A minibinder against a bacterial RES domain-containing protein

The surface that the binder covered was built around a protruding loop of the target, rich in proline and other small residues, with helices and charged side chains on either side. The target was a bacterial RES domain-containing protein, and the binder was a 70-residue miniprotein with three helices. Every structure and outcome described here came from computation, and none from experiment.

Target sequence: MTSPRASNDANAPFTKIDGVFYRAVDPAYRDGALSGSRYPGRYSSAVQPTLYLSASRDGVAAAMEAHRDNRSGHLEIVSMHVAADRICDLRNASALAAMGIRLEDAVAPWQEVVAAGGTPRSWSVRDRLEALGAQGLVDPSRKAPGLWHLVLFSWNRDDSPTVHVIG

Starting binder sequence: PFYDEDDIKNPVKQIEAQIRLSQAVEAGDKEAKKIFKKFIKKLKKNPNLLDSPEDFADFVKALEKIFKKL

This is the structural model for those sequences.
């Protein structure tokens, strides 16, 4: 056991997550419900598999209704239990300040930047958080009032969040 | 009021307003939960609900009741 150090991680601005989260999945790929993203997202490149989960079952259901098309097929909502020790809540201004994160970088436009071949500022937020030891983040939704998402950079590995399907 | 006309157009203030609602819902505020359910229903009809200045202004108006209690 190494000796504790006075300044390192003593008051890290991380929060713990222990609760139920939701994801829409294609029933044909339910066994892959814990697979990370394969396409760019707000906090991940195409080569950074990342798990995006909603805190609200109703919010996922609403999003599925609002974006229905034939290519999306029939999706199901999967419930997952998540336990994580080091999550940065982007809704917490004190945590952001302590970590040197600006909310404006996280919420900056990303889709058009990626389409133009650039690197969105939100990817730099993710990379800084990983460097500081975060296992993920809480992201406020831009589409519906009061929604938020849990974004996991890793799971079900050593020193990472545990995630398992419960229905 | 917590938000003026310039705030309604400011993307960061828009997100801060949504954050305040999410925190109030997590804290168990009954009015916040009612507002949350109301706007989830509207989201089903319009996935870009809060892109409209008019719809965002309606959202802020609902939030002001909660902010007066907070």
């Amino acid at each position: 056991m190494t000796s504790p150090r006075a300044s390192n991680d003593a008051n890290a601005p991380f929060t713990k997550i222990d609760g139920v989260f939701y994801r829409a999945v294609d029933p044909a790929y339910r066994d892959g419900a814990l697979s990370g993203s394969r396409y760019p997202g707000r906090y991940s490149s195409a080569v950074q598999p990342t798990l995006y989960l909603s805190a609200s079952r109703d919010g996922v259901a609403a999003a599925m209704e609002a974006h229905r098309d034939n290519r999306s097929g029939h999706l199901e909502i999967v419930s997952m239990h998540v336990a994580a020790d080091r999550i940065c809540d982007l809704r917490n201004a004190s945590a952001l300040a302590a970590m040197g994160i600006r909310l404006e970088d996280a919420v900056a436009p990303w889709q058009e930047v990626v389409a133009a071949g650039g690197t969105p500022r939100s990817w730099s937020v993710r990379d800084r958080l990983e460097a500081l030891g975060a296992q993920g983040l809480v992201d406020p939704s831009r589409k519906a009032p009061g929604l938020w998402h849990l974004v996991l950079f890793s799971w079900n590995r050593d020193d990472s969040p545990t995630v398992h399907v419960i229905g | 009021p917590f938000y003026d006309e310039d705030d309604i157009k400011n993307p960061v203030k828009q997100i801060e307003a949504q954050i305040r609602l999410s925190q109030a819902v997590e804290a168990g505020d009954k009015e916040a939960k009612k507002i949350f359910k109301k706007f989830i229903k509207k989201l089903k009809k319009n996935p870009n609900l809060l892109d409209s200045p008019e719809d965002f202004a309606d959202f802020v108006k609902a939030l002001e009741k909660i902010f007066k209690k907070l």

In the starting model, the binder's first helix ran past target residues E104, V107, P140 and R91. Its second helix lay against the target loop at A144 to L147 and the neighboring helix bearing D58 and A62. Each round made one change to the baseline, the best design up to that point, which at first was the starting binder.

1. With F39L, computed binding went down. F39, in the binder's second helix, had rested against target P145, whereas the leucine variant could not be placed on the target with confidence. Aromatic rings stack well against proline, and a shorter aliphatic side chain probably covered it less well. The change was dropped.

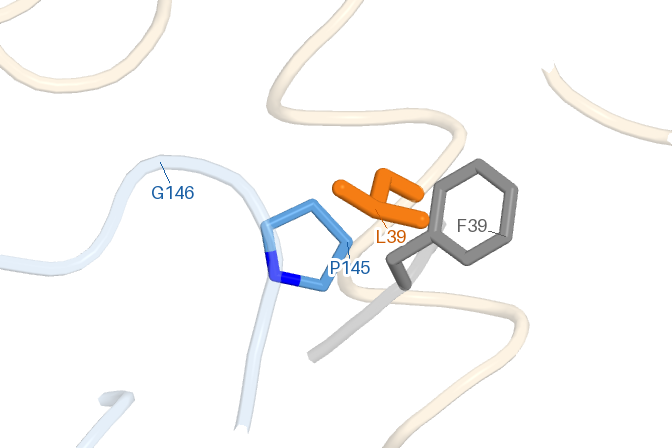
F39L laid onto the baseline pose near target P145 and G146, with the old side chain gray, the new one orange and target residues blue. These views use one predicted model apiece and draw its polar contacts as dashes; the text goes by what most predictions agree on, which may be fewer bonds.

2. N48R was predicted to impair binding and was set aside. N48, in the loop after the binder's second helix, had only grazed target K143. Arginine would have brought a positive charge near that lysine, a plausible source of repulsion, although the variant gave no reliable pose in which to check this.

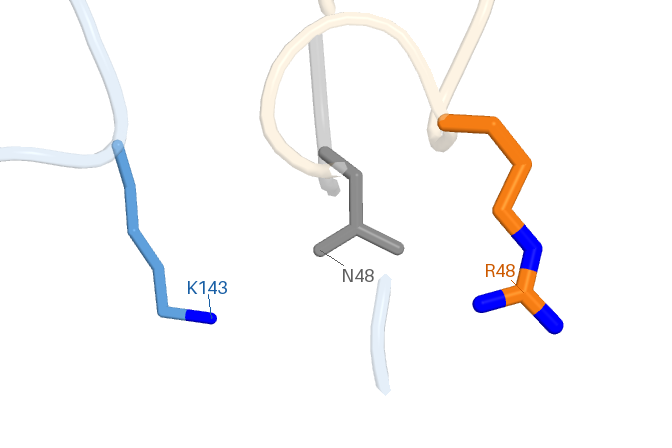
N48R superimposed on the baseline pose beside target K143.

3. F39M was predicted to be damaging. Methionine is hydrophobic and flexible, but it lacks the flat face that binder F39 had presented to target P145, and the modelled complex became uncertain. Together with round 1, this suggested that the ring mattered beyond its greasiness. Phenylalanine stayed.

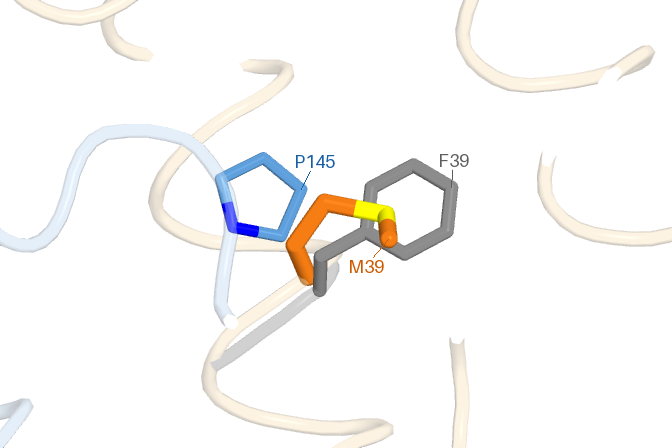
F39M and target P145.

4. V12E lowered computed binding. V12, near the start of the binder's first helix, had packed against target E104. No dependable pose emerged for the variant, but placing one carboxylate beside another was likely to be unfavorable. The baseline was unchanged.

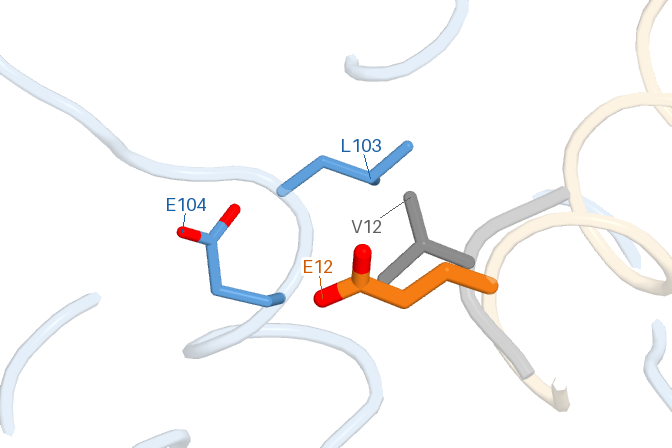
V12E with target L103 and E104.

5. Computed binding fell with Q23N, which was discarded. Q23, in the binder's first helix, had made only marginal contact with target R91. Asparagine kept the amide on a shorter stem, yet the variant's placement was unresolved. So faint an original contact did not explain the loss.

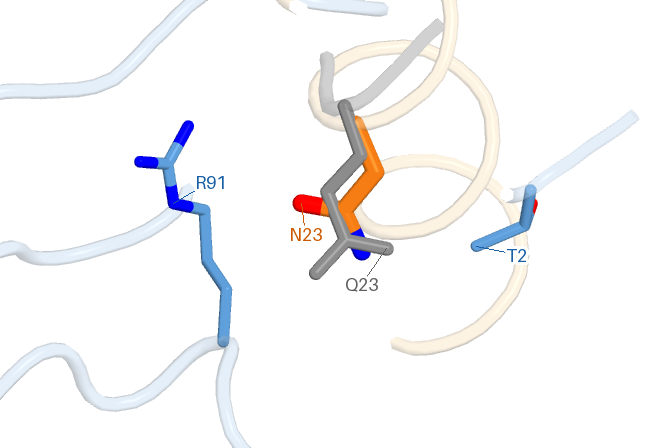
Q23N with target T2 and R91.

6. L43Y was predicted to be highly advantageous. In the binder's second helix, L43 had packed against target A62 and A144; tyrosine kept these partners and also reached K143 and P145. The larger ring apparently filled the space between the target's helix and loop more completely. Elsewhere, binder Q18 gained hydrogen bonds to the backbone of target A144 and G146, and binder I40 met P145. Binder K44 left target A62, and binder P47 left A66 and H67, so the fit seemed to tighten around the loop at some cost along the helix. This variant became the baseline.

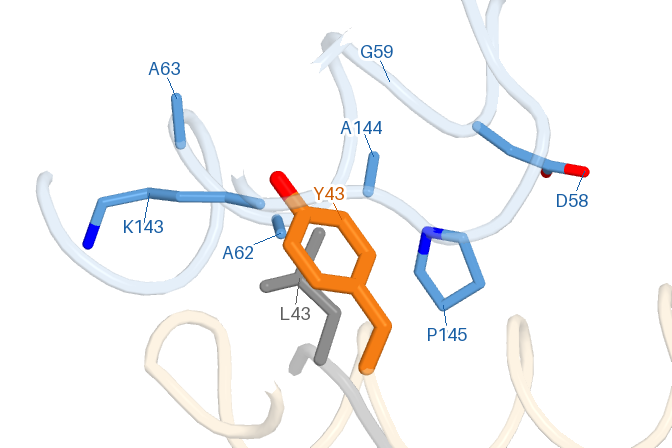
L43Y among target D58, A62, K143, A144 and P145.

7. With I40E, computed binding dropped sharply. I40, in the binder's second helix, had packed against target D58, P145 and L147. Glutamate gave up that packing and put a negative charge close to D58, both likely penalties. Binder Q18 also lost its hydrogen bond to target A144 and its contact with P145, though it found the backbone of R142. Isoleucine was retained.

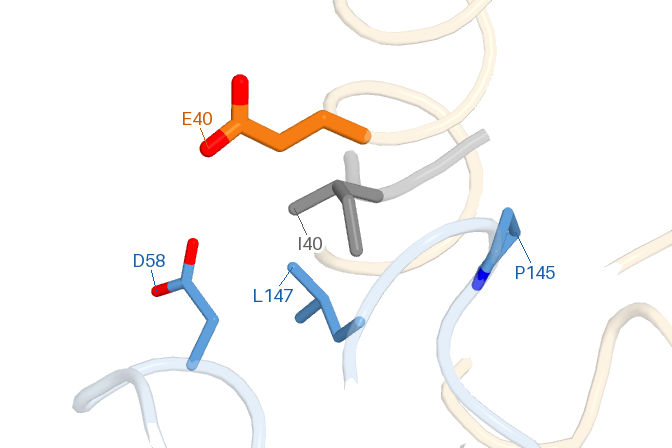
I40E with target D58, P145 and L147.

8. L21V was predicted to impair binding severely and was not kept. L21, in the binder's first helix, had lain against target G146, and the valine variant had no trustworthy pose. Glycine offers no side chain, so a partner must reach the backbone itself. Valine may have been too short, and it is also less suited to a helix.

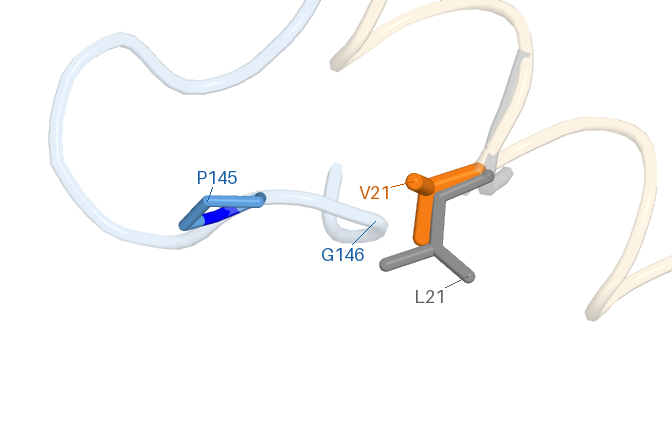
L21V near target P145 and G146.

9. Computed binding went up with V12Q. Where binder V12 had packed against target E104, glutamine only brushed L103, E104 and V107. The pose shifted, and D7, in the binder's N-terminal loop, gained a salt bridge with target R42, packing against P109 and a hydrogen bond to the backbone of W110. Binder I40 lost contact with target D58. The benefit therefore seemed to arise away from the changed residue. The contrast with V12E suggested that a neutral amide suited the neighborhood of E104 better than an acid, though the two were tried on different baselines. V12Q joined L43Y in the baseline.

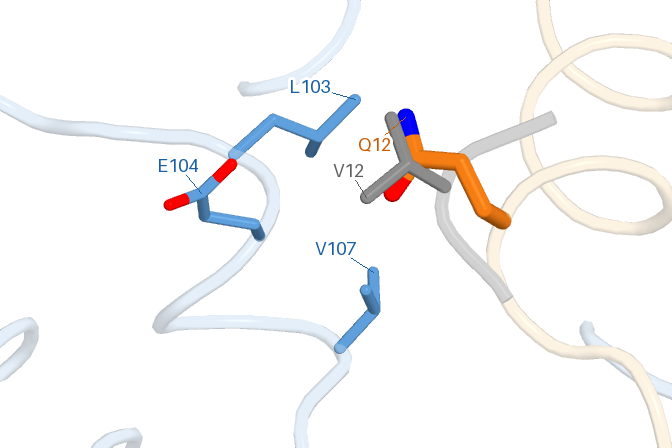
V12Q with target L103, E104 and V107.

10. L21Y was predicted to be very damaging. Replacing the binder leucine that lay on target G146 left the complex without a convincing arrangement. Tyrosine may have been too bulky for so close an approach to the backbone. With the smaller valine also disfavored, the site appeared to select for leucine's size and shape, and leucine remained.

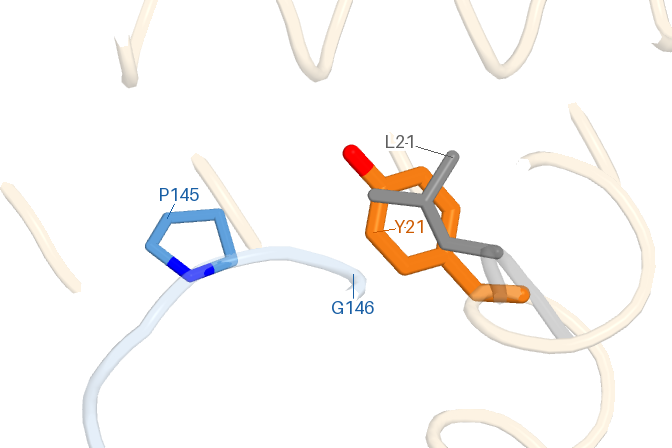
L21Y overlaid on the baseline pose near target P145 and G146.

11. I15L reduced computed binding. I15, in the binder's first helix, had packed against target V107, P140 and R142; leucine exchanged V107 for L103. The pose moved, and although binder Q12 settled against target E104, binder D7 lost its hold on R42, P109 and W110. Merely moving a side-chain branch thus seemed enough to disturb distant contacts. The change was rejected.

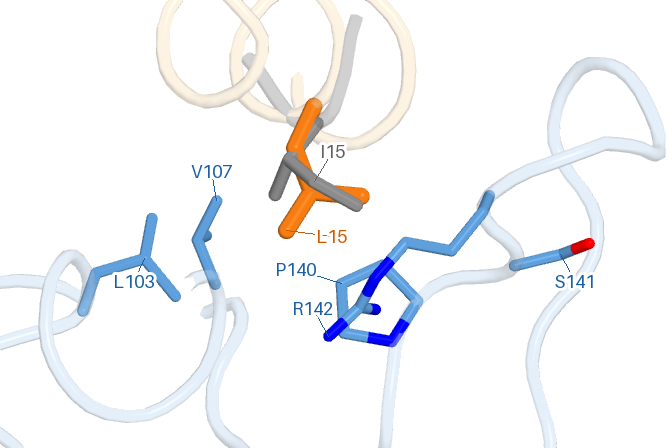
I15L with target L103, V107, P140 and R142.

12. Q18H was predicted to weaken binding and was not adopted. From the binder's first helix, Q18 had hydrogen-bonded to the backbone of target S141, A144 and G146 and packed against P145. Histidine preserved the bonds to A144 and G146 but lost S141 and P145, and binder D7's contacts disappeared as the pose shifted. A flexible amide, able to donate and accept hydrogen bonds, probably matched the loop better than a rigid ring.

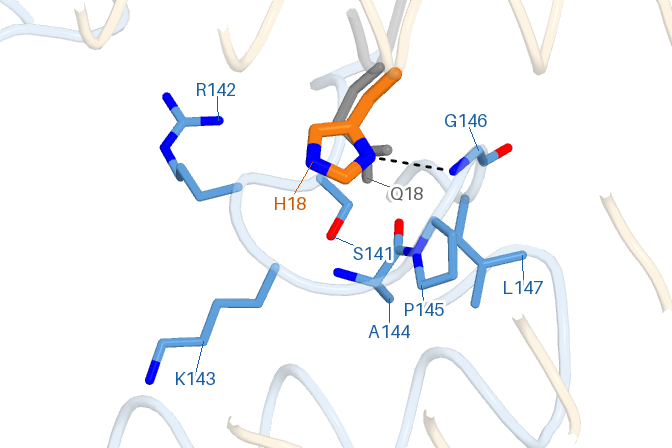
Q18H beside the target loop from S141 to L147.

13. E26D sent computed binding steeply down. E26, in the binder's first helix, had formed a salt bridge with target R91 and a hydrogen bond to W148. Aspartate kept the salt bridge but lost W148, presumably because it was a methylene shorter. The binder also shifted, and its D7 contacts were lost. Charge alone was evidently insufficient, and glutamate stayed.

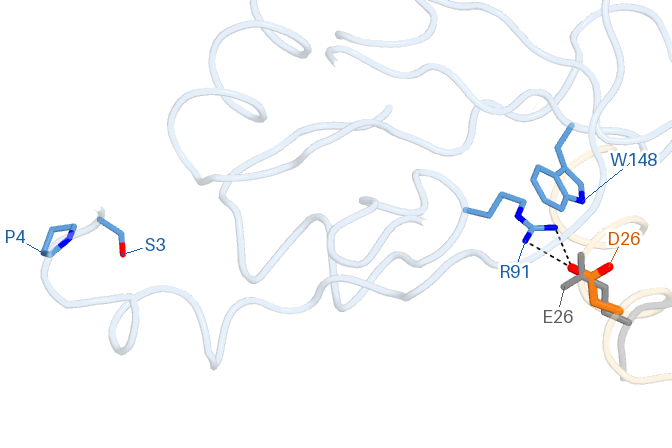
E26D with target R91 and W148.

14. Q18W was predicted to do great harm to binding. The binder's glutamine had been bonded into the backbone of the target loop, whereas the tryptophan variant could not be positioned reliably. An indole is much larger and cannot reproduce an amide's hydrogen bonding, which fitted the milder loss seen with histidine. The baseline stood.

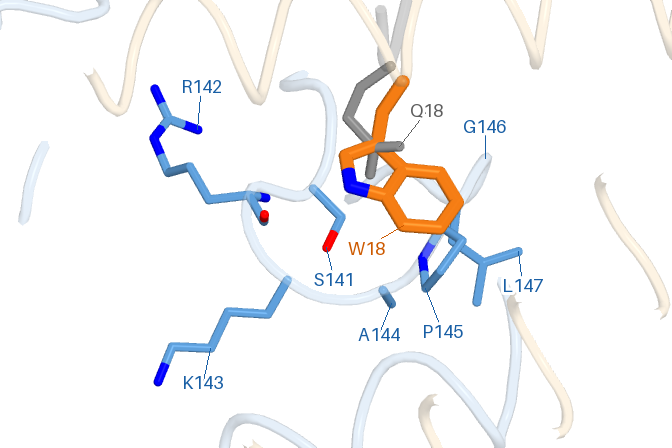
Q18W laid onto the baseline pose beside target S141 to L147.

15. With I15F, computed binding declined. Phenylalanine kept the binder isoleucine's partners, target V107, P140 and R142, and added L103, which binder I19 now touched as well. However, the pose changed and binder D7 again came away from target R42, P109 and W110. As with I15L, a different hydrophobic shape appeared to seat the helix less favorably despite new local packing. Isoleucine was kept.

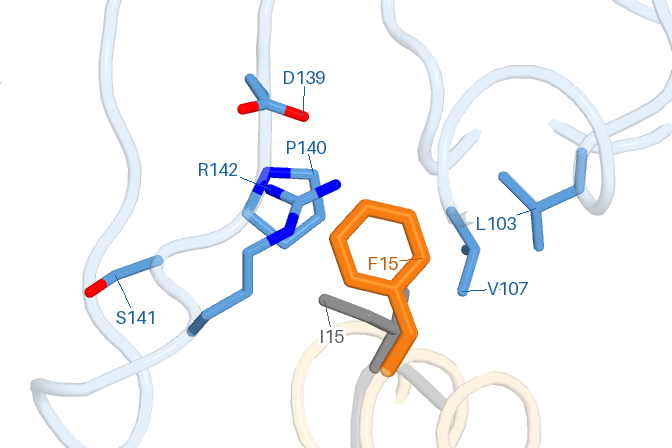
I15F with target L103, V107, P140 and R142.

16. F36S was predicted to impair binding greatly. F36, in the binder's second helix, had covered target P145, G146 and L147, while serine offered only a hydrogen bond to the backbone of P145. In the shifted pose, binder I19, L21 and E26 gained packing, but the D7 contacts were lost. A small polar side chain apparently could not replace a broad nonpolar cover, and the change was dropped.

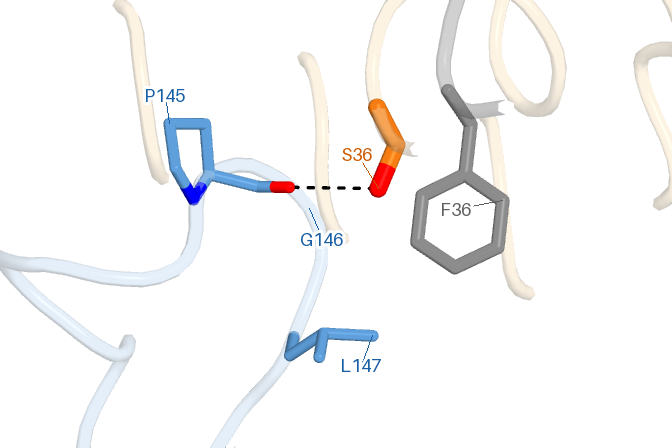
F36S with target P145, G146 and L147.

The best design overall was the baseline set in round 9, carrying L43Y and V12Q. Its predicted binding was far better than that of the starting binder, and its interface was modelled with confidence.

Final binder sequence: PFYDEDDIKNPQKQIEAQIRLSQAVEAGDKEAKKIFKKFIKKYKKNPNLLDSPEDFADFVKALEKIFKKL

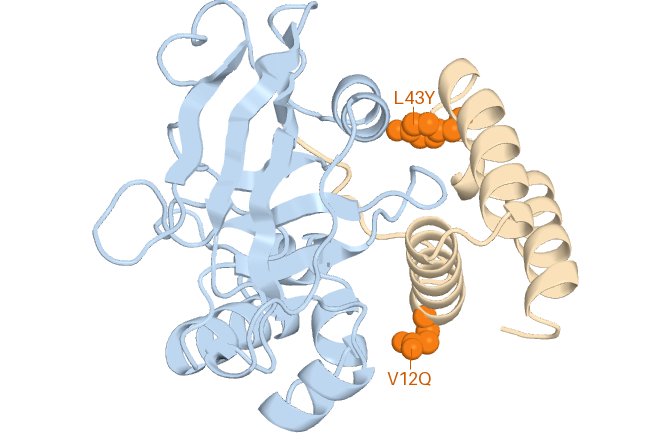
The whole final complex, with the target pale blue, the binder pale orange and the side chains that differ from the start as orange spheres.

The predictions favored a binder that enclosed the target loop around P145 with well-fitted, largely nonpolar side chains: aromatic rings at binder positions 36, 39 and 43, isoleucine at 40 and leucine at 21. Glutamine at binder position 18 supplied hydrogen bonds to that loop's backbone. Along the first helix, the models preferred isoleucine at 15 against target V107 and P140, glutamate at 26 to reach both R91 and W148, and glutamine at 12 and, for less clear reasons, at 23. Binder D7's contacts with target R42, P109 and W110 accompanied the best computed binding, although D7 itself was never varied.

The predictions disfavored acidic side chains near target D58 or E104, arginine near K143, removal of the rings over P145, and bulky rings at binder positions 15, 18 and 21. Even conservative replacements, such as leucine for isoleucine or aspartate for glutamate, lowered computed binding, suggesting that this surface selected for length and shape as well as chemical class.